# Substitutions in a minibinder against the Fulvivirga thiamine-binding protein

The target is the thiamine-binding protein from Fulvivirga.

Target sequence: MENTINAAIQIIPKTTLKDYYPLIDAAIDVIKDSGLKYIVTPMETVIEGEYGKVLALLERAQRASIEAGAEELIVNIKLHIRNGSDITFEEKTAKHQQG

Starting binder sequence: SSNIISKLFRIILDSLPEMKGDVDVNLTWYWARGGSTPVAFPIEFEGLTKENIPALELLIAGLEELLKDPDAPDMLRASIRAQIKYDRELIASL

Here is the predicted structure of the unmutated complex.
Amino acid sequence: MENTINAAIQIIPKTTLKDYYPLIDAAIDVIKDSGLKYIVTPMETVIEGEYGKVLALLERAQRASIEAGAEELIVNIKLHIRNGSDITFEEKTAKHQQG
Amino acid sequence: SSNIISKLFRIILDSLPEMKGDVDVNLTWYWARGGSTPVAFPIEFEGLTKENIPALELLIAGLEELLKDPDAPDMLRASIRAQIKYDRELIASL
């Protein structure tokens, strides 16, 4: 599939560390360096891109958090897929963003 | 090693492109270092129709193959069997 999809990933480290943000940041940094369109939100990171690249990125992002020292993670993933046509951030949000 | 996670992502990667129409997929799983394999929570689908049955059958086939992997821990096997049951019931309802 070469279609553009939307995805959301939420990384929740289960750790005794007082500051777990570096574990989440390791995953976000992989997403930032991917070249895919993304939005970091307070609850999750949203990604837009070609199906195969997005799924590979989701795997790499989770692995980066583990390699940064996470002992346990809960990972929530949402995918919006429309085979045969693209899904974009803009089609979902444009009517709410006027300027 | 991390083969089980890569195999699960490959099963998902192979089955979802066969989905027709507009489909939402939700999944949650749990990672643990030190040899534990993640427990996959059910993959949940919204917006399915009868046109999606071949994709669900492909997912089921991949999951059944993953059950044969000697590296799959018992907790993951239980989650996989629950997912297969869920998918079969979903097919029957379409």

Every structure and outcome described here comes from computation, and none reflects a measured affinity.

## Valine 25 to glutamine and tyrosine 30 to histidine

Both substitutions fall on the binder's first strand. Val25 pairs its backbone with target Leu79 and rests against it, while Tyr30 lies against target Glu72 and hydrogen bonds to it. With glutamine and histidine engineered in, the target is predicted to find the binder a far looser partner.

No reliable bound arrangement emerges. A polar amide may be costly beside Leu79, but the two effects cannot be separated. The starting binder remains the parent, the best design so far and the basis for the next.

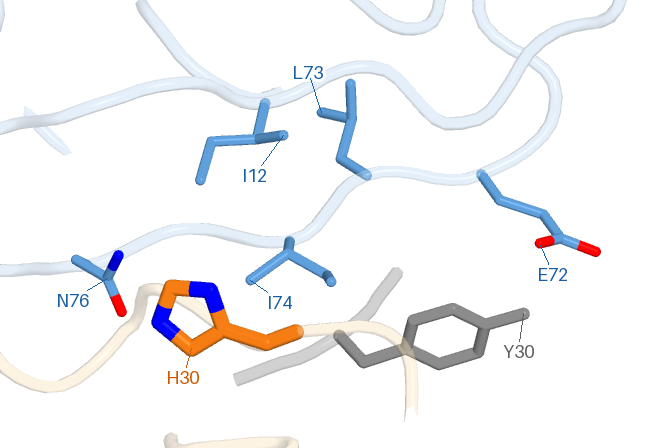
Tyrosine 30 to histidine, overlaid on the parent's pose near target Ile12, Glu72 and Ile74, with the old side chain gray, the new one orange and target residues blue. Dashes in these pictures mark polar contacts in a single prediction; the text follows the consensus of the predictions, so the two can differ.

## Glycine 21 to aspartate and arginine 33 to phenylalanine

These binder residues sit in loops flanking the first strand. Gly21 grazes target Ile81, Arg82 and Asn83, and Arg33 meets target Glu71 through backbone pairing and packing. With aspartate and phenylalanine in their places, binding would probably be compromised.

The variant cannot be placed on the target with confidence. Losing a positive charge near Glu71 could matter, as could losing glycine's flexibility. The parent is kept.

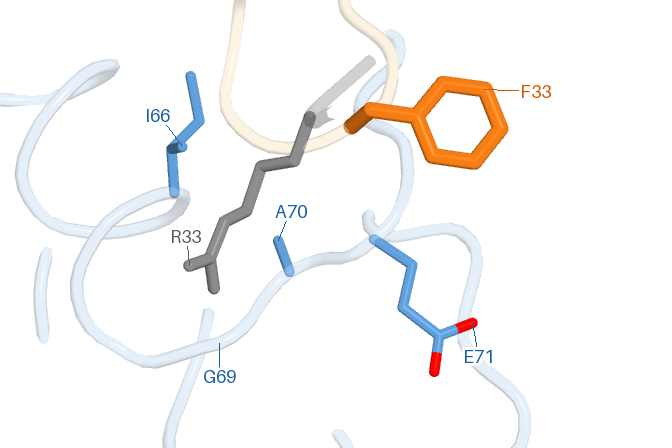
Arginine 33 to phenylalanine, near target Ile66, Ala70 and Glu71.

## Leucine 13 to arginine

Leu13, on the binder's first helix, nestles against target Tyr51 and Leu55. In the arginine variant, the modelled interaction is greatly strengthened, and this design becomes the parent.

Arg13 keeps the Leu55 contact and makes a backbone hydrogen bond to Tyr51. Elsewhere, binder Phe9 now reaches target Leu55, and binder Trp29 reaches target Val75. Arginine's long hydrocarbon stem can pack much as leucine does while its charged tip stays in water, which may suit a partly exposed site and let the helix settle better.

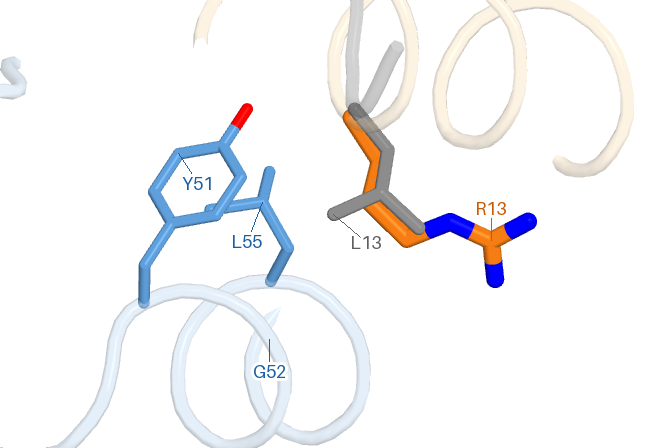
Leucine 13 to arginine, beside target Tyr51, Gly52 and Leu55.

## Isoleucine 12 to histidine and leucine 16 to glutamine

On the same binder helix, Ile12 brushes target Tyr51 and Leu16 leans on it. If histidine and glutamine replace them, the target is expected to find the binder a much looser partner.

The computation yields no dependable complex. Both substitutions make a hydrophobic helix face more polar, which may disturb the seat for Tyr51 or the binder's own core. Neither is carried forward.

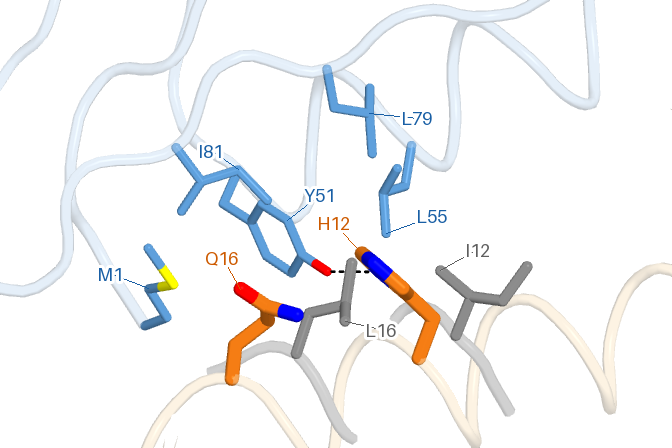
Leucine 16 to glutamine and isoleucine 12 to histidine, near target Tyr51, Leu55 and Ile81.

## Serine 6 to threonine and glycine 21 to aspartate

In the parent, Ser6 on the first helix hydrogen bonds to target Glu59 and Arg63, and Gly21 now pairs its backbone with target Asn83. Introducing threonine and aspartate would probably compromise binding severely.

Thr6 keeps serine's bonds, but Asp21 loses the Asn83 pairing, and binder Phe9 slips off target Leu58. Suspicion falls on position 21, since glycine allows backbone angles that strain other residues, although threonine's branching may also unsettle the helix. The parent stands.

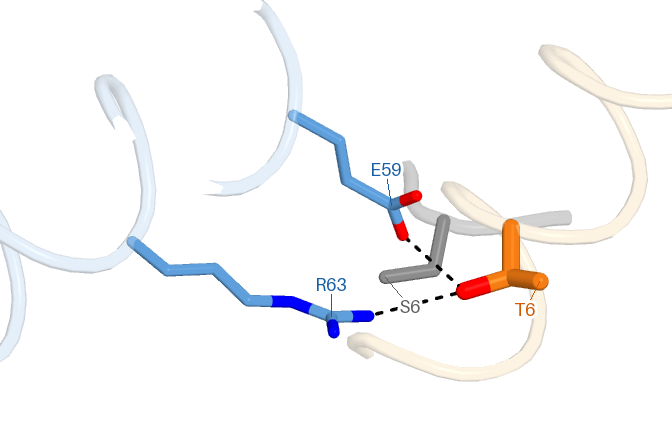
Serine 6 to threonine, facing target Glu59 and Arg63.

## Aspartate 22 to serine

Asp22 begins the binder's first strand, lying against target His80 and Arg82 with a hydrogen bond to the former and a salt bridge to the latter. In the serine variant, the predicted interaction is essentially preserved.

Ser22 still bonds to His80 and touches Arg82. The salt bridge therefore seems dispensable, perhaps because water competes well for these charges. With no clear gain, the parent keeps aspartate.

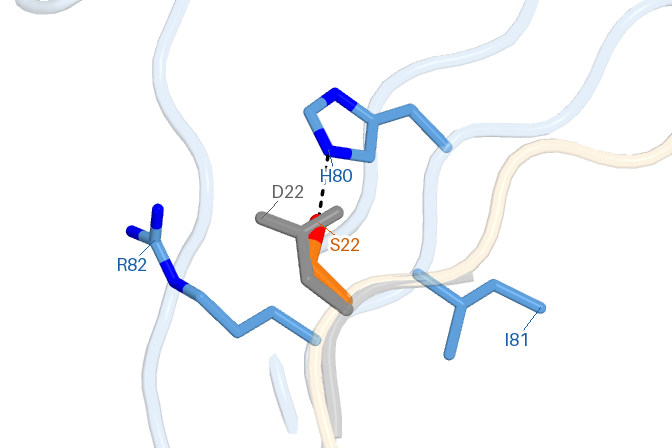
Aspartate 22 to serine, alongside target His80, Ile81 and Arg82.

## Tyrosine 30 to asparagine and alanine 32 to arginine

Binder Tyr30 rests on and hydrogen bonds to target Glu72, while Ala32, in the following loop, skims target Glu71 and Glu72. With asparagine and arginine built in, the target is predicted to find the binder a largely unchanged partner.

Asn30 makes only glancing contact, but binder Arg32 and Trp31 now lie against Glu72. Either tyrosine contributes little or the new contacts compensate for it. The parent is retained.

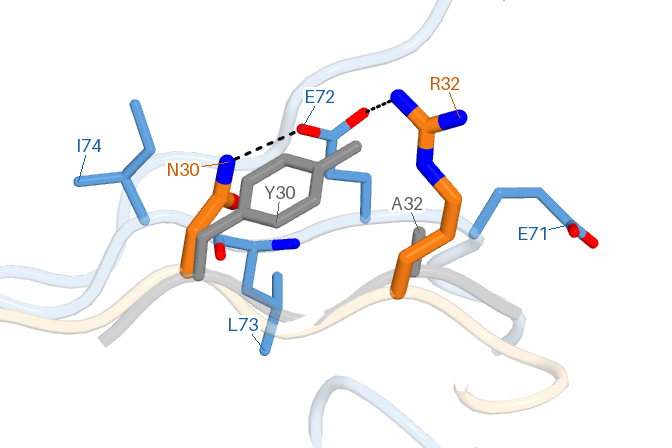
Tyrosine 30 to asparagine and alanine 32 to arginine, along target Glu71 through Ile74.

## Serine 6 to aspartate and phenylalanine 9 to isoleucine

Binder Ser6 bonds to target Glu59 and Arg63. A helical turn away, Phe9 fits among target Leu55, Leu58, Glu59 and Ile77. With aspartate and isoleucine here, binding would probably be badly compromised.

Asp6 forms a salt bridge with Arg63 but brings its negative charge close to Glu59. Ile9 loses the ring's contacts and merely grazes target Gln62. Repulsion and lost packing could both contribute, and the substitutions are dropped.

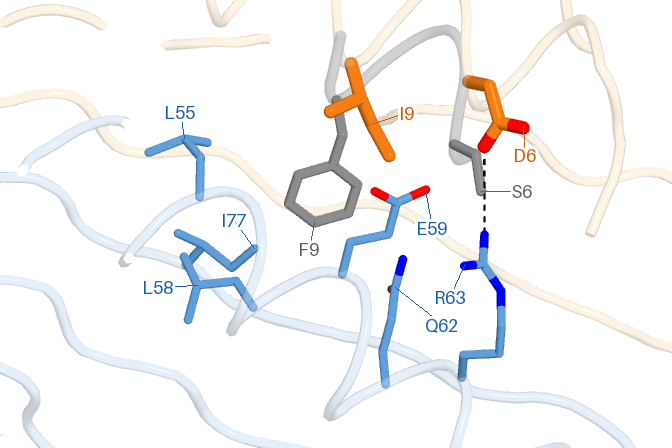
Phenylalanine 9 to isoleucine and serine 6 to aspartate, among target Leu55, Leu58, Glu59, Arg63 and Ile77.

## Proline 17 to glutamate

Pro17, near the end of the binder's first helix, touches target Met1 and Tyr51 and makes a backbone hydrogen bond to target Asn83. In the glutamate variant, the computed interaction is strengthened, giving a new parent.

Glu17 retains those contacts, hydrogen bonds to the backbone of Met1 and adds a backbone bond to Tyr51. Binder Trp31 also engages target Gln62, though binder Trp29 leaves target Val75. Removing proline's rigid ring may let the helix end fit more comfortably.

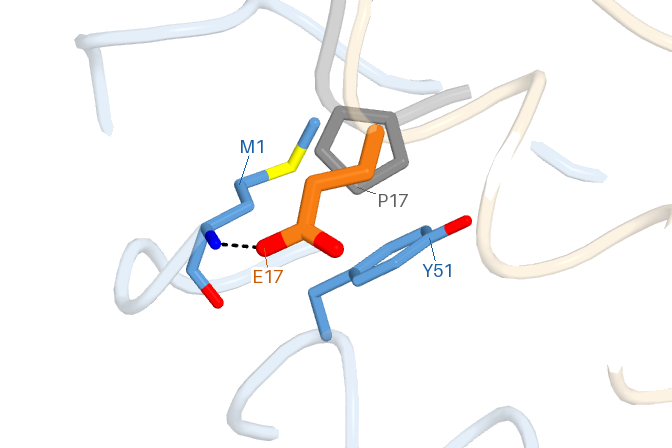
Proline 17 to glutamate, next to target Met1 and Tyr51.

## Leucine 27 to histidine

Midway along the binder's first strand, Leu27 pairs its backbone with target Ile77 and presses against that residue. If histidine is engineered in, the target is expected to find the binder a far looser partner.

His27 keeps the backbone pairing but loses the packing. This isolated substitution suggests that strand pairing alone is insufficient, and that Ile77 needs a well-fitting hydrophobic neighbour. Leucine stays.

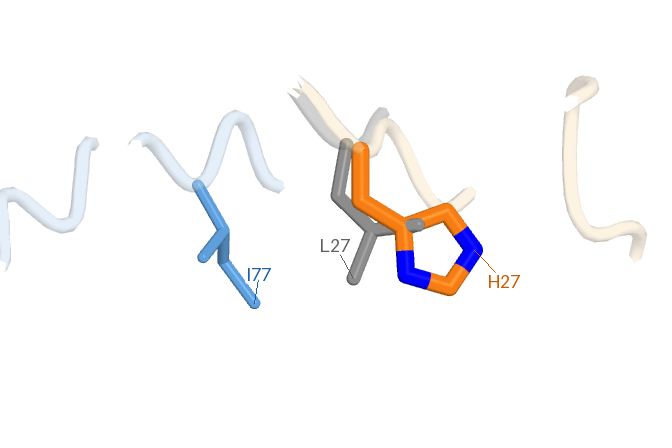
Leucine 27 to histidine, opposite target Ile77.

## Glutamate 17 to methionine, leucine 27 to isoleucine and tyrosine 30 to serine

In the parent, Glu17 engages target Met1, Tyr51 and Asn83, Leu27 meets target Ile77, and Tyr30 meets target Glu72. Making these substitutions together would probably compromise binding heavily.

Met17 only brushes Tyr51, Ser30 loses Glu72, and Ile27 keeps just its backbone pairing. Binder Trp31 gives up its packing on target Leu73 and its bond to target Gln62, which binder Trp29 takes over. Blame cannot be assigned, but isoleucine's lost packing hints that shape matters at position 27 as well as hydrophobicity. The parent is unchanged.

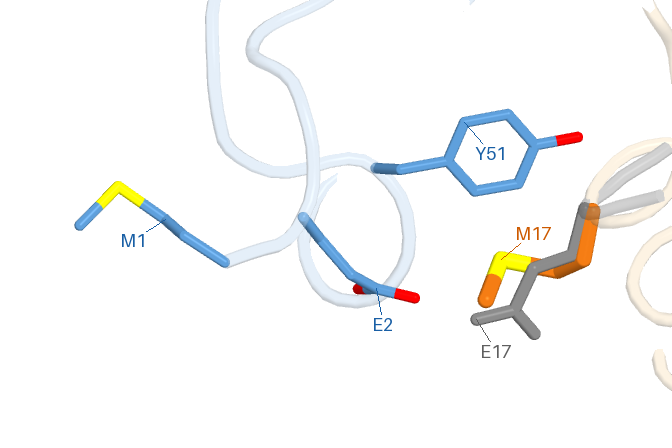
Glutamate 17 to methionine, near target Met1, Glu2 and Tyr51.

## Glutamate 17 to lysine

This substitution reverses the charge of binder Glu17, which hydrogen bonds to target Met1, Tyr51 and Asn83. In the lysine variant, the modelled interaction is roughly preserved.

Lys17 still lies against Met1 and Tyr51 and keeps the backbone bond to Tyr51, although the other bonds and some packing elsewhere disappear. The earlier gain thus seems to owe more to replacing proline than to adding negative charge. The parent keeps glutamate.

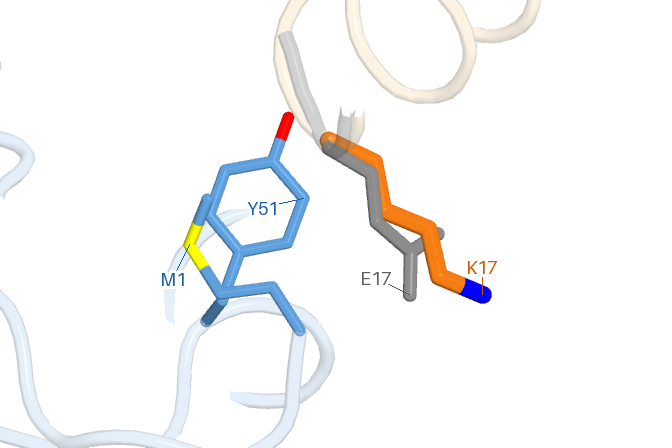
Glutamate 17 to lysine, beside target Met1 and Tyr51.

## Serine 1 to glycine

Ser1, at the binder's amino terminus, has no lasting contact with the target. With glycine there, the target is predicted to find the binder much the same partner.

Gly1 is equally uninvolved, as is plausible for a loose chain end, and is not adopted.

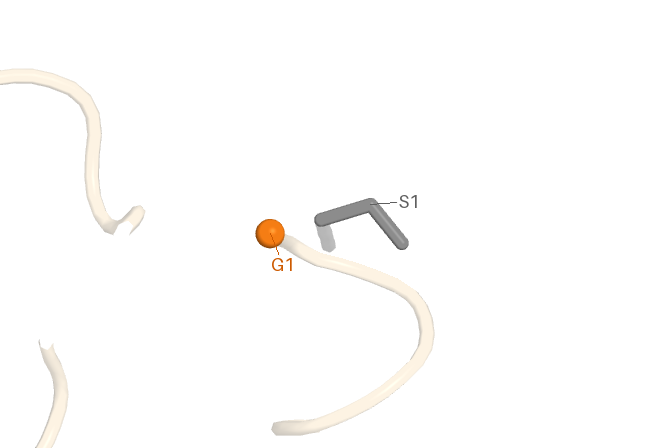
Serine 1 to glycine, with no target residue close enough to draw.

## Valine 23 to phenylalanine, aspartate 24 to glutamate and proline 42 to phenylalanine

On the binder's first strand, Val23 pairs its backbone with target Ile81 and Asp24 rests on target His80. Pro42, on the second strand, makes no steady target contact. With all three replaced, binding would probably be improved, and this design becomes the parent.

Phe23 adds packing against Ile81, while Glu24 stays on His80. Binder Trp29 and Tyr30 gain contact with target Gln62 and Ile74 respectively, though some contacts lapse, including Tyr30's bond to target Glu72. Covering Ile81 is an attractive explanation, but it is not isolated, and even Phe42, still clear of the target, could act through the binder's fold.

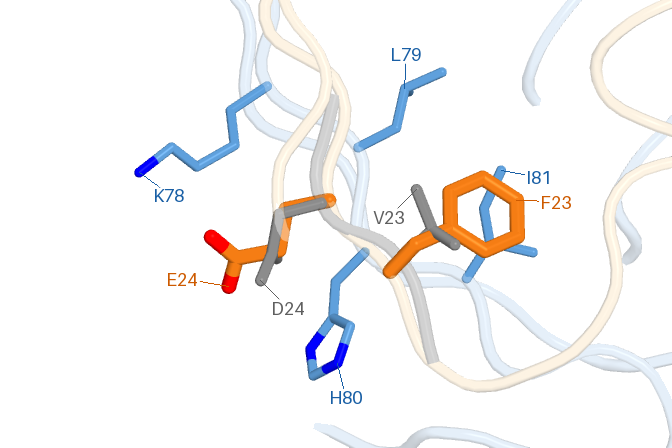
Valine 23 to phenylalanine and aspartate 24 to glutamate, along target Lys78 through Ile81.

## Phenylalanine 9 to tryptophan, phenylalanine 23 to leucine and asparagine 26 to isoleucine

In this parent, Phe9 lies against target Glu59, Phe23 covers target Ile81, and the strand residue Asn26 skims target Ile77 and Lys78. In the triple variant, the predicted interaction is about the same.

Trp9 reaches target Leu58 and Ile77 as well as Glu59, and Ile26 stays peripheral. Leu23 loses the packing on Ile81, as does binder Val25 on target Leu79. Gains and losses may cancel, and the parent is kept.

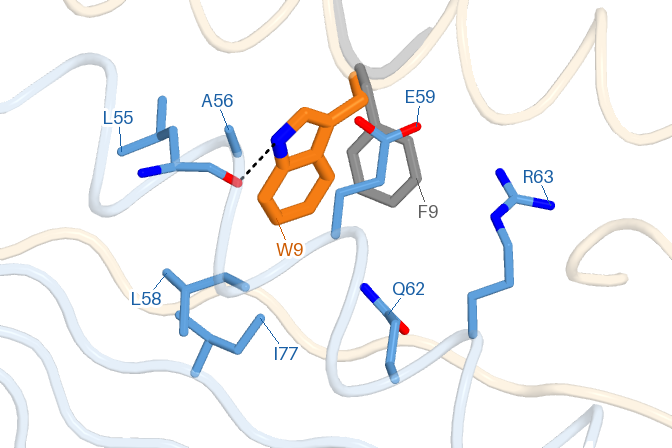
Phenylalanine 9 to tryptophan, among target Leu55, Leu58, Glu59 and Ile77.

## Leucine 16 to phenylalanine, glycine 21 to isoleucine and serine 36 to glutamate

Binder Leu16 leans on target Tyr51, Gly21 pairs with target Asn83, and the loop residue Ser36 grazes target Arg63. If these substitutions are built in, the target is expected to find the binder a much looser partner.

Phe16 trades Tyr51 for target Ile81 and a backbone bond to Asn83. Ile21 loses its pairing, and Glu36 remains marginal. The added bulk at positions 16 and 21 may distort the turn from helix to strand. None is carried forward.

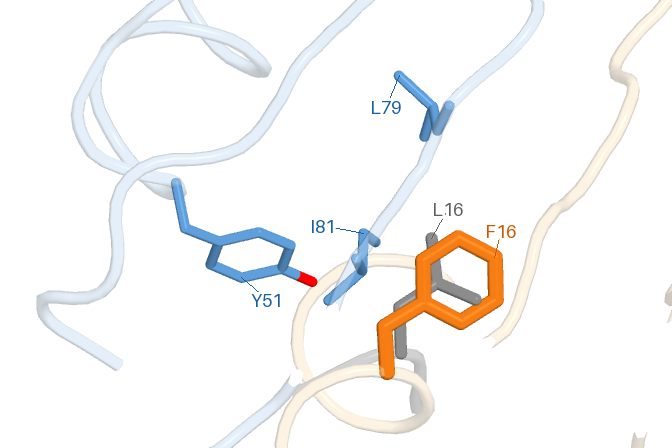
Leucine 16 to phenylalanine, near target Tyr51, Leu79 and Ile81.

## Tryptophan 31 to tyrosine

Trp31 ends the binder's first strand. It sits against target Gln62, Ile66 and Leu73, hydrogen bonding to Gln62 and pairing its backbone with Leu73. With tyrosine instead, binding would probably be almost untouched.

Tyr31 reproduces most of these contacts, although binder Arg33 loses its pairing with target Glu71. An aromatic ring bearing a hydrogen-bonding group appears sufficient here. The parent retains tryptophan.

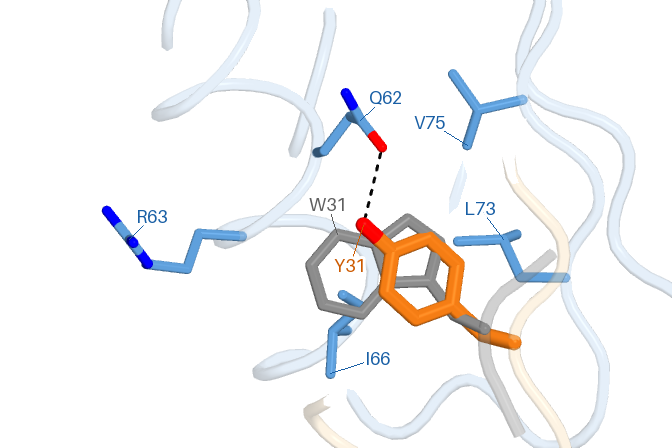
Tryptophan 31 to tyrosine, against target Gln62, Ile66 and Leu73.

## Arginine 13 to serine, glycine 21 to histidine and threonine 28 to valine

Binder Arg13 rests on target Tyr51 and makes a backbone bond to it, Gly21 pairs with target Asn83, and Thr28 on the strand hydrogen bonds to target Asn76. In this variant, the computed interaction is weakened.

Ser13 bonds to Tyr51 but no longer packs against it, and Val28 lacks the hydroxyl that Asn76 engaged. His21 keeps the backbone pairing, so glycine is not strictly required for that bond. The losses at positions 13 and 28 are plausible causes, though neither is isolated. The parent stands.

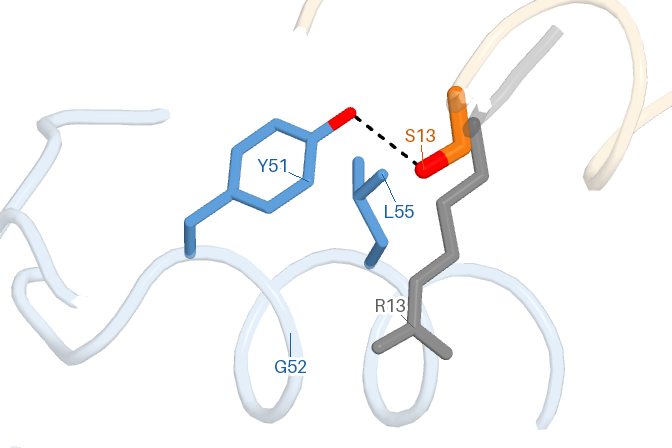
Arginine 13 to serine, beside target Tyr51, Gly52 and Leu55.

## Isoleucine 5 to alanine and tryptophan 29 to threonine

Ile5, early in the binder's first helix, brushes target Arg63. Trp29 on the strand lies against target Gln62 and pairs its backbone with target Val75. With alanine and threonine engineered in, the target is predicted to find the binder a tighter partner, and both are kept.

Thr29 retains the pairing and hydrogen bonds to Gln62. Ala5 makes little contact, but binder Asn3 and Ser6 gain bonds to Arg63, and binder Glu17 regains its backbone bond to target Tyr51. Smaller side chains may let the helix settle closer, though the credit cannot be divided.

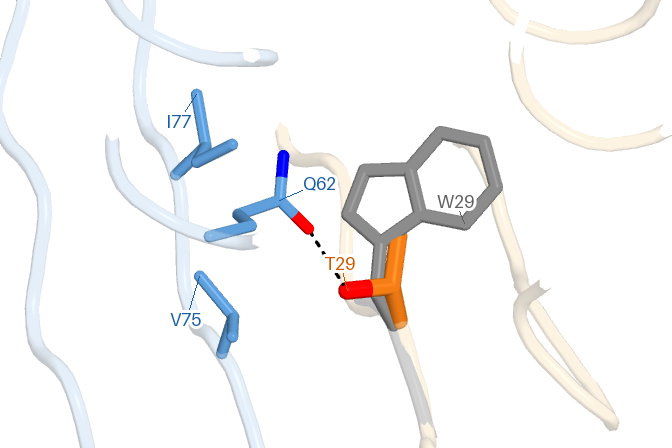
Tryptophan 29 to threonine, near target Gln62, Val75 and Ile77.

## The resulting binder and what the target favors

This last design is the best overall, with predicted binding far better than the start's. It carries Ala5, Arg13, Glu17, Phe23, Glu24, Thr29 and Phe42.

Final binder sequence: SSNIASKLFRIIRDSLEEMKGDFEVNLTTYWARGGSTPVAFFIEFEGLTKENIPALELLIAGLEELLKDPDAPDMLRASIRAQIKYDRELIASL

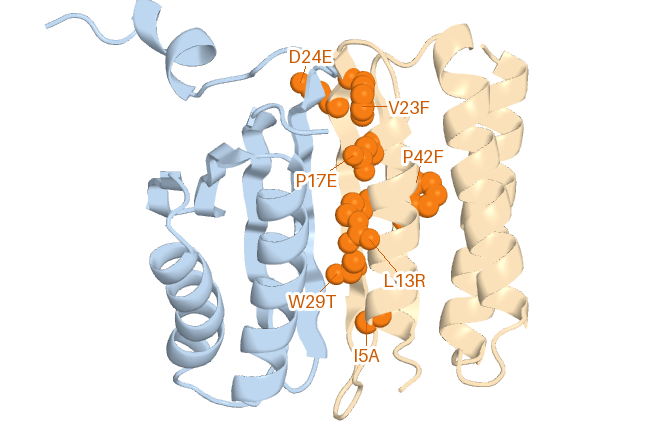
The whole final complex, with the target pale blue, the binder pale orange and side chains that differ from the start shown as orange spheres.

The predictions favor a binder strand paired along the target's backbone from Glu71 to Asn83 and reinforced by fitting side chains. Leucine at binder position 27, against target Ile77, has the clearest support. Combined substitutions also point to hydrophobic residues at 23 and 25, glycine at 21, and threonines at 28 and 29 for target Asn76 and Gln62. Binder position 31 accepts tryptophan or tyrosine, and position 22 can do without its salt bridge.

On the binder's helix, the predictions favor arginine at 13 and a long charged residue of either sign at 17, both beside target Tyr51. Less directly, they support serine at 6, an aromatic ring at 9, and aliphatic residues at 12 and 16. They disfavor proline at 17 and histidine at 27, and suggest avoiding negative charge close to target Glu59, added bulk at binder position 21, and polar groups where the binder covers target Ile77 and Leu79.